Interviewer: The target is the abasic site processing protein from Clostridia.

Target sequence: MCGRYYINDETAKEIEKLIRQINDSLLLACKERDVYPSGKAPVIIGQNDRMLAEEFTWGFPGFDKKGVIFNARSETALEKKTFRDSVKERRCIIPATGFYEWSEKKDKYFFRSPDHRVLLFAGFYRQYEGSERFVILTTQANASLEGIHHRMPLILEPEEAESWMFDSEATDILLHKKPGLLEKEVKGQLSLFD

Starting binder: GREAMIAEAREIAEENIEATSDPEVRQALRDIIAGLPGMSARHLDDVAMGLDILLMYLRGDPDYVPPPPVTDAEIAEQLRRLANQ

This is the structural model for those sequences.
């Protein structure tokens, strides 16, 4: 389960490239930080055949507003009423410089592209009580996360971004894609000998 | 169509009935099923959404993250352990 990712100015630059616009407020929106469930973050949506940047809140509210749904397994997302219409009609892209995962021993790892490009997570969104909320799709982890975690974000290649946003015929294929390998870095664990 | 929306909401409600043993919740779900034909399309969609989220909770679906079940006693015990490290 992906529960934390990282954004910075590299994220902002990738967003500007995808929306084909300079947007000074993106530097503010992508101030260097970790993003947690219930936090706000920039996402890319499609409107009128164009990509736009918006700031949405991470996570759908749970039943009676208790709990949170912030990831959805790509393998079953089209089968669940909670996700199905959003995946079909309100897809988004969540740009991230990298993301974190913890092993069972609570070792913290940071994952990013081996060529240091911004990662593009596949996701979807829906309005709840006047606020736009997004969910990140997950898939079976590849060898990059071996021994660490069994899930990873569904990561799009840059060439797949337009199809994900605008080609409903490609949605099912992209939901089942296998992401490329990632570079990992040990970020920190509690150590008495730092 | 509307008939498809009724069928979906009924199916999700029936799955919820199978996922709980509480007689009051089961009866409330049966009452929802009985009322589906009289609901507007928007109401049907809202009901199906709410029932699907409830089903994820009742089944312990990995996509649903419940709030942590922390009691005051558990908080106090953890604080005592921290004080004694």
């Amino acid at each position: 389960m992906c529960g934390r990712y990282y954004i910075n100015d590299e994220t902002a630059k990738e967003i500007e490239k995808l929306i084909r616009q300079i947007n000074d407020s993106l530097l503010l929106a992508c101030k260097e930080r970790d993003v947690y469930p219930s936090g706000k973050a920039p996402v890319i949506i499609g409107q009128n055949d164009r990509m736009l940047a918006e700031e949405f809140t991470w996570g759908f509210p749970g039943f009676d507003k208790k709990g949170v749904i912030f990831n959805a397994r790509s393998e079953t997302a089209l089968e669940k009423k909670t996700f199905r219409d959003s995946v079909k009609e309100r897809r988004c892209i969540i740009p991230a410089t990298g993301f974190y995962e913890w092993s069972e021993k609570k070792d913290k790892y940071f994952f990013r592209s081996p060529d240091h490009r911004v990662l593009l997570f596949a996701g979807f969104y829906r309005q709840y009580e006047g606020s736009e909320r997004f969910v990140i799709l997950t898939t079976q982890a590849n060898a990059s996360l071996e021994g660490i975690h069994h899930r990873m974000p569904l990561i799009l290649e840059p060439e797949e971004a337009e199809s994900w946003m605008f080609d409903s015929e490609a949605t099912d294929i992209l939901l089942h894609k296998k992401p490329g390998l990632l570079e990992k870095e040990v970020k920190g664990q509690l150590s008495l000998f730092d | 169509g509307r008939e498809a929306m009724i069928a979906e909401a009924r199916e999700i409600a029936e799955e919820n009935i199978e996922a709980t043993s509480d007689p009051e919740v089961r009866q409330a779900l049966r009452d929802i099923i009985a009322g589906l034909p009289g609901m507007s399309a928007r109401h049907l969609d809202d009901v199906a959404m709410g029932l699907d989220i409830l089903l994820m909770y009742l089944r312990g679906d990995p996509d649903y993250v419940p709030p942590p079940p922390v009691t005051d006693a558990e908080i106090a015990e953890q604080l005592r352990r921290l004080a004694n490290q």

Designer: None of these binders has been made or assayed; their structures and binding effects are all predictions.

Interviewer: What happens in the first step, E8D+D52H?

Designer: The pair is predicted to impair binding severely. In binder helix 3, D52 hydrogen-bonds to the target's T82 and the backbone of K81 and T82, whereas histidine merely rests against them. In helix 1, the shorter D8 loses the salt bridge to target R84. Either loss could be responsible, and the starting design remains the template.

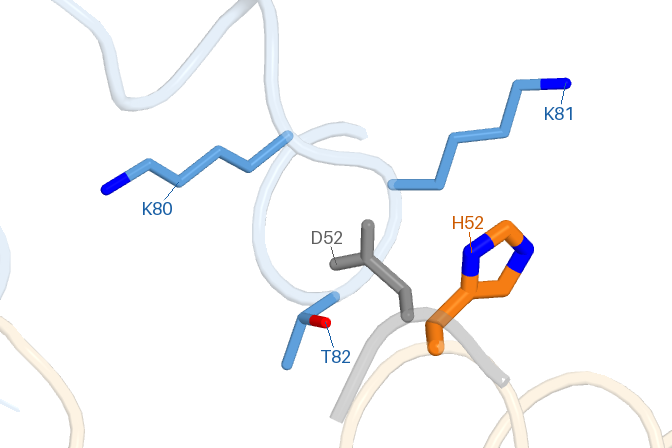
D52H beside target K80, K81 and T82, with the old side chain gray, the new one orange and target residues blue. These views use one predicted model apiece and draw its polar contacts as dashes; the description keeps to bonds found in a majority of the models.

Interviewer: What about M49I, in helix 3?

Designer: It is predicted to improve binding and joins the template. Methionine touches target K81, T82 and R126, while isoleucine keeps only K81. The contacts don't explain the gain, though a less flexible side chain may cost less to hold in place.

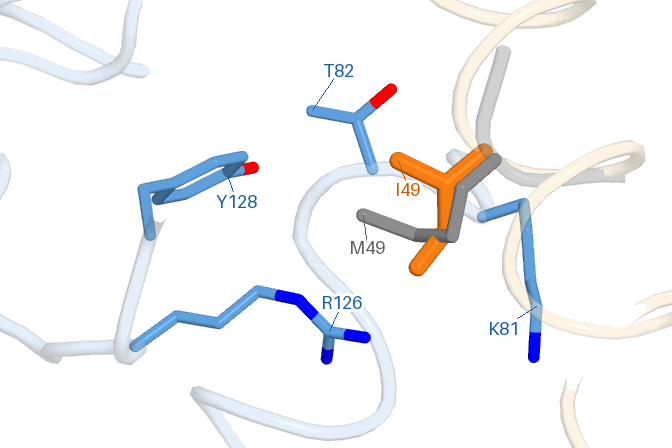
M49I with target K81, T82, R126 and Y128.

Interviewer: How does D52R fare?

Designer: It is predicted to diminish binding greatly. The modelled arrangement is too uncertain to assign arginine any contacts, but its side chain cannot accept hydrogen bonds from the target backbone as aspartate can.

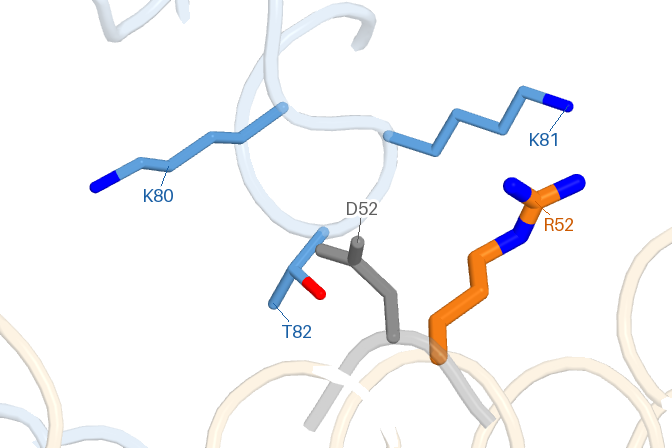
D52R near target K80, K81 and T82.

Interviewer: And D52K?

Designer: Lysine is also predicted to impair binding sharply. It lies against target K81 and T82 with a backbone hydrogen bond to T82, but aspartate's network is gone, and salt bridges rearrange elsewhere. This site appears to need a compact hydrogen-bond acceptor.

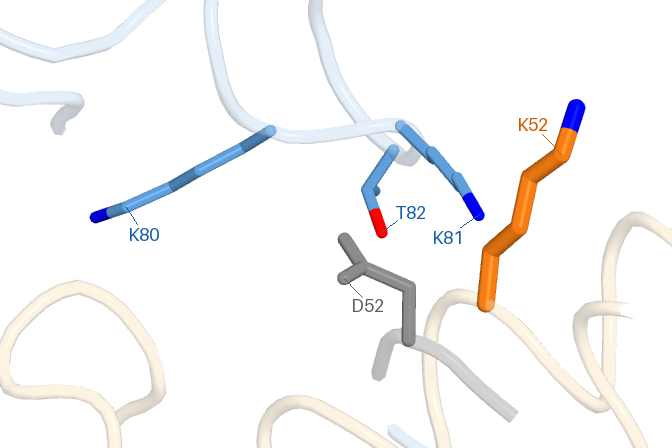
D52K alongside target K80, K81 and T82.

Interviewer: What does P62Q do, in the loop after helix 3?

Designer: It is predicted to diminish binding. Proline's packing against target R73 gives way to hydrogen bonds with R73 and H150, and binder D61 loses its salt bridge to R73. Proline's rigidity may be worth more than the new bonds.

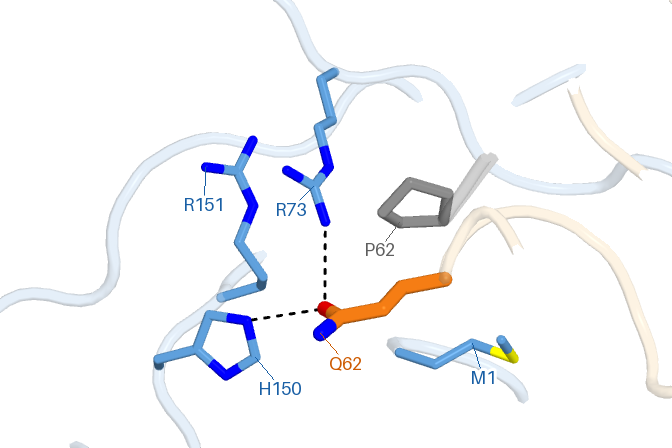
P62Q with target M1, R73, H150 and R151.

Interviewer: What comes of I53M+P67L?

Designer: Together they are predicted to boost binding, and both enter the template. In helix 3, M53 keeps isoleucine's contacts with target G62, F63, I69 and T82 and also reaches Y128. In the loop, L67 only grazes target K66 and G67, where proline sits closely. Methionine's reach is a plausible cause, but this step cannot separate the mutations.

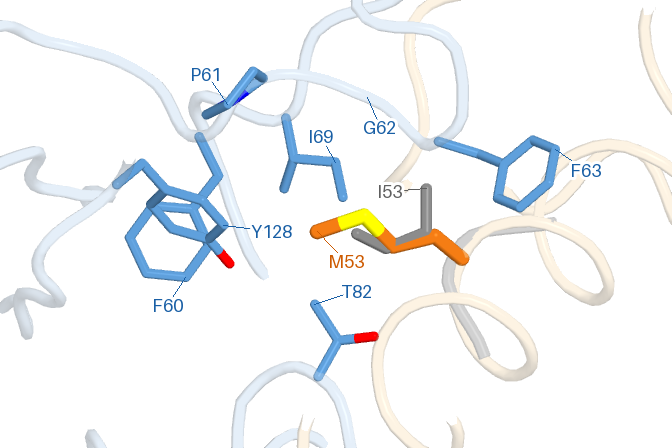
I53M among target G62, F63, I69, T82 and Y128.

Interviewer: And D45R+L79Y?

Designer: That combination is predicted to impair binding heavily. Arginine in helix 3 gives up aspartate's salt bridges to target K81 and R126, placing positive charge near basic residues. In helix 4, tyrosine loses leucine's contact with target F63. Both changes could contribute.

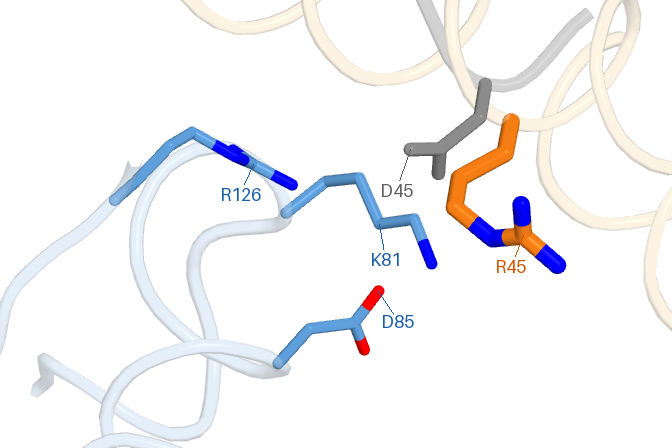
D45R near target K81, D85 and R126.

Interviewer: How about P62L?

Designer: Leucine is predicted to diminish binding. It loses proline's contact with target R73 and just brushes I69. Since polar and hydrophobic replacements both fall short, proline's ring probably helps shape this loop.

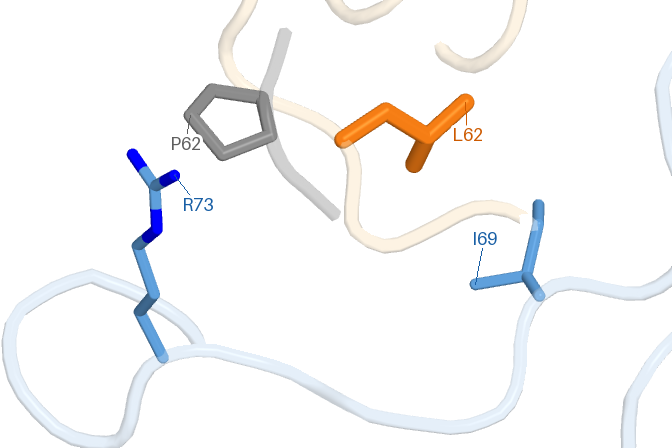
P62L with target I69 and R73.

Interviewer: What does M56S do in helix 3?

Designer: Predicted binding is about the same, so the template keeps methionine. Serine trades packing against target T82 and F83 for a hydrogen bond to K80, perhaps an even exchange. Binder D61 also loses its bridge to target R73, so that loss alone seems tolerable.

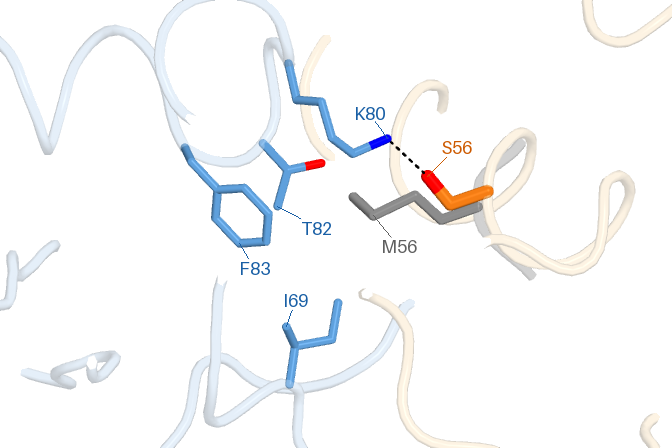
M56S beside target I69, K80, T82 and F83.

Interviewer: And D61I, in the loop?

Designer: This mutation is predicted to diminish binding drastically. Aspartate pairs with target R73 and K80, whereas isoleucine scarcely reaches K80. Binder D63 loses its own bridge to K80 too. A hydrophobic side chain seems poorly suited to this basic patch.

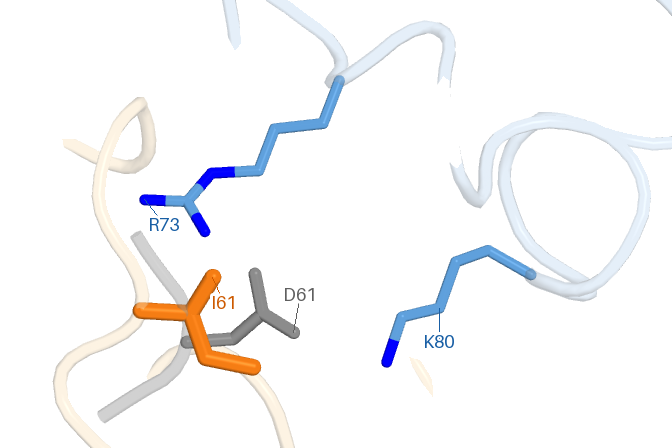
D61I near target R73 and K80.

Interviewer: What about L67V?

Designer: It leaves predicted binding essentially unchanged. Valine settles against target K66, where leucine only skims K66 and G67, but the closer contact brings no clear benefit. L67 stays.

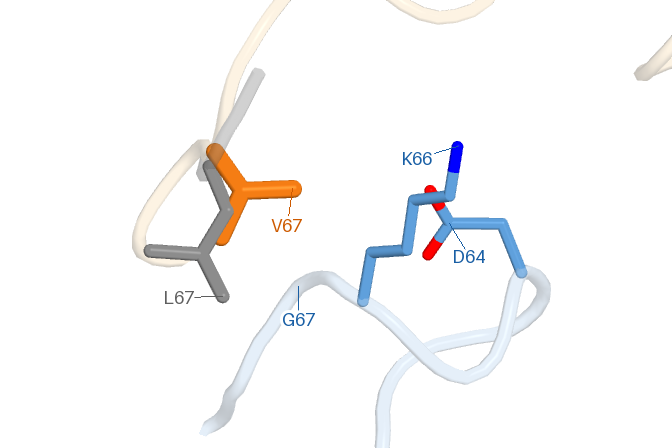
L67V with target D64, K66 and G67.

Interviewer: How does Q78F, in helix 4, turn out?

Designer: It is predicted to boost binding and becomes part of the template. Like glutamine, phenylalanine lies against target F63 and D64, but an aromatic ring probably complements F63 better. Binder V70 also gains contact with target F63 and K66, and binder Y64 hydrogen-bonds to the K66 backbone, although binder E74 loses its salt bridge to that lysine.

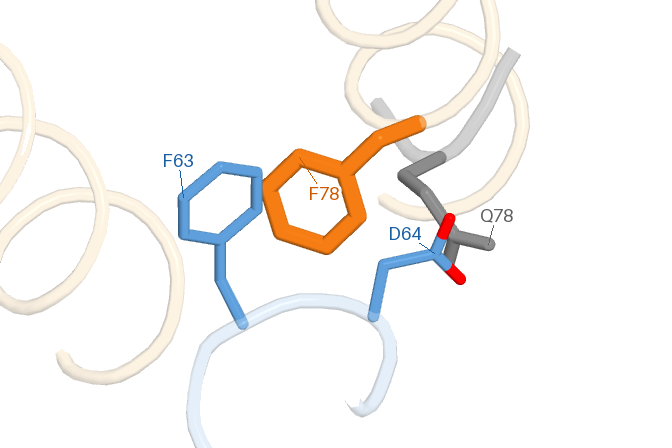
Q78F beside target F63 and D64.

Interviewer: What follows from L54I+M56E, both in helix 3?

Designer: They are predicted to impair binding severely. Position 54 still touches target F63. E56 forms a salt bridge with target K80 but gives up methionine's contacts with T82 and F83, and binder D61 loses its bridge to K80. Glutamate may compete for that lysine, or branched isoleucine may strain the helix; the effects aren't isolated.

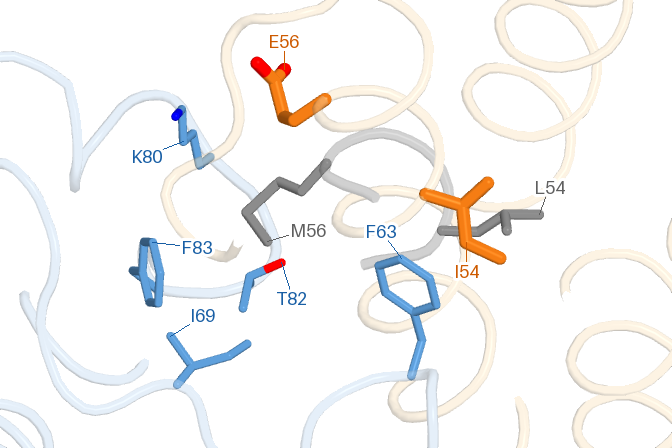
L54I+M56E with target F63, I69, K80, T82 and F83.

Interviewer: And D63L+I75L?

Designer: This pair is predicted to diminish binding. In the loop, L63 still fits against target A72, R73 and F83, but lacks aspartate's salt bridges to R73 and K80 and its hydrogen bond to the R73 backbone. Position 75, in helix 4, keeps touching target F63. The lost polar contacts are the likelier cause, though I75L could contribute.

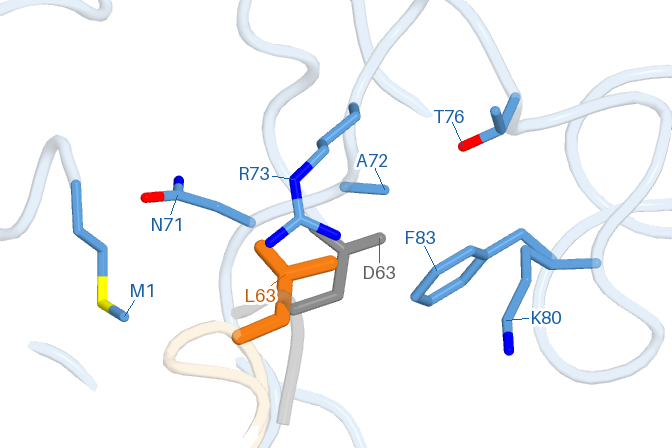
D63L among target N71, A72, R73, K80 and F83.

Interviewer: What does T20V change?

Designer: Predicted binding holds roughly steady, and T20 is retained. Neither side chain at this loop position makes lasting contact with the target.

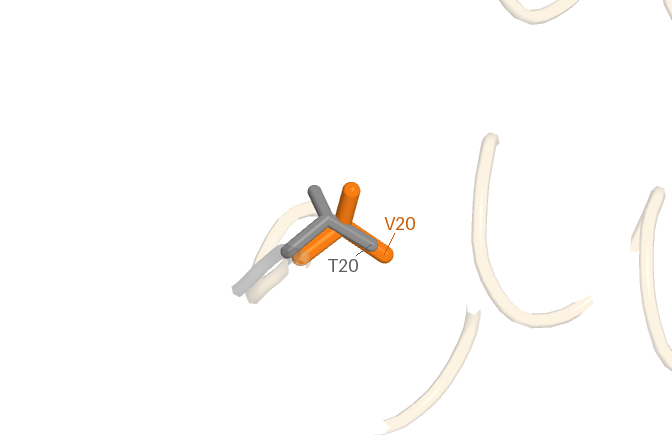
T20V, with no target residue close enough to draw.

Interviewer: How about L67T?

Designer: No appreciable change in binding is predicted, so leucine remains. Threonine rests against target K66, replacing leucine's faint contact with G67. This position seems to accept polar and hydrophobic residues alike.

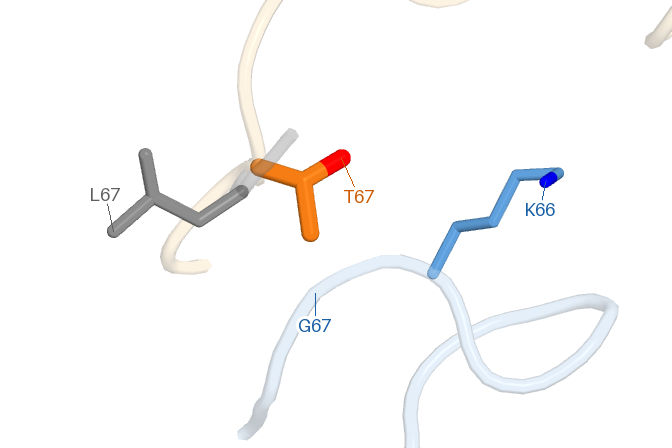
L67T near target K66 and G67.

Interviewer: And M53G+D61S?

Designer: These mutations are predicted to impair binding. Glycine strips away methionine's packing, leaving only glancing contact with target F63 and T82, while serine loses the bridges to target R73 and K80. Their shares are unclear. The penalty is milder than for D61I, hinting that isoleucine's cost goes beyond lost charge.

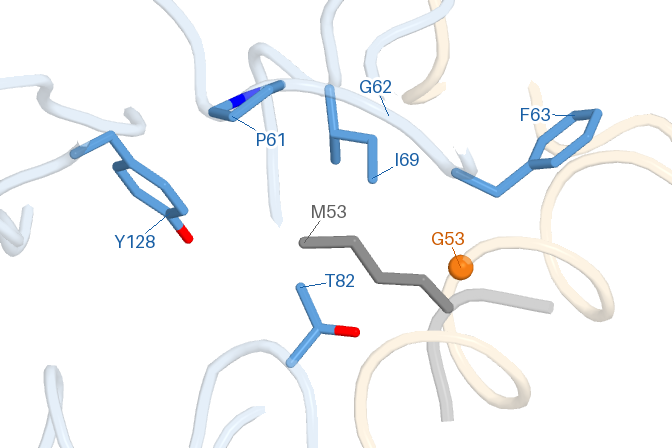
M53G with target G62, F63, I69, T82 and Y128.

Interviewer: Which design is best overall?

Designer: The template carrying M49I+I53M+P67L+Q78F, a combination predicted to improve binding greatly over the start.

Its sequence: GREAMIAEAREIAEENIEATSDPEVRQALRDIIAGLPGMSARHLDDVAIGLDMLLMYLRGDPDYVPLPPVTDAEIAEFLRRLANQ

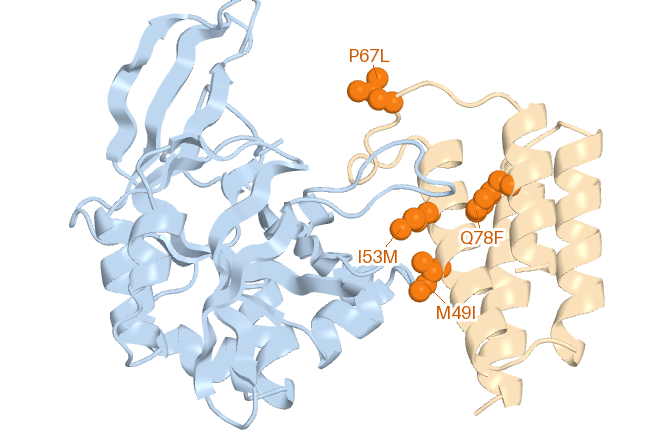
The whole final complex, with the target pale blue, the binder pale orange and side chains that differ from the start as orange spheres.

Interviewer: What does this target want from a binder?

Designer: The predictions favor well-placed aspartates along its basic surface. Binder D52 hydrogen-bonds to the backbone of target K81 and T82, binder D61 and D63 pair with target R73 and K80, and binder D45 pairs with target K81 and R126. The evidence is clearest for D52 and D61, each mutated alone.

They also favor hydrophobic packing around target F63, supplied by binder M53, L54, Y64, V70, I75 and F78. The binder does better with isoleucine at 49, against target K81, and proline at 62, against target R73. Its positions 20 and 67 look tolerant, and 56 accepts serine.

The changes to avoid in the binder are positive charge at 52 and probably 45, hydrophobic replacements for the loop aspartates, and loss of P62. A new hydrogen bond or salt bridge is no guarantee of better predicted binding when existing contacts are lost in exchange.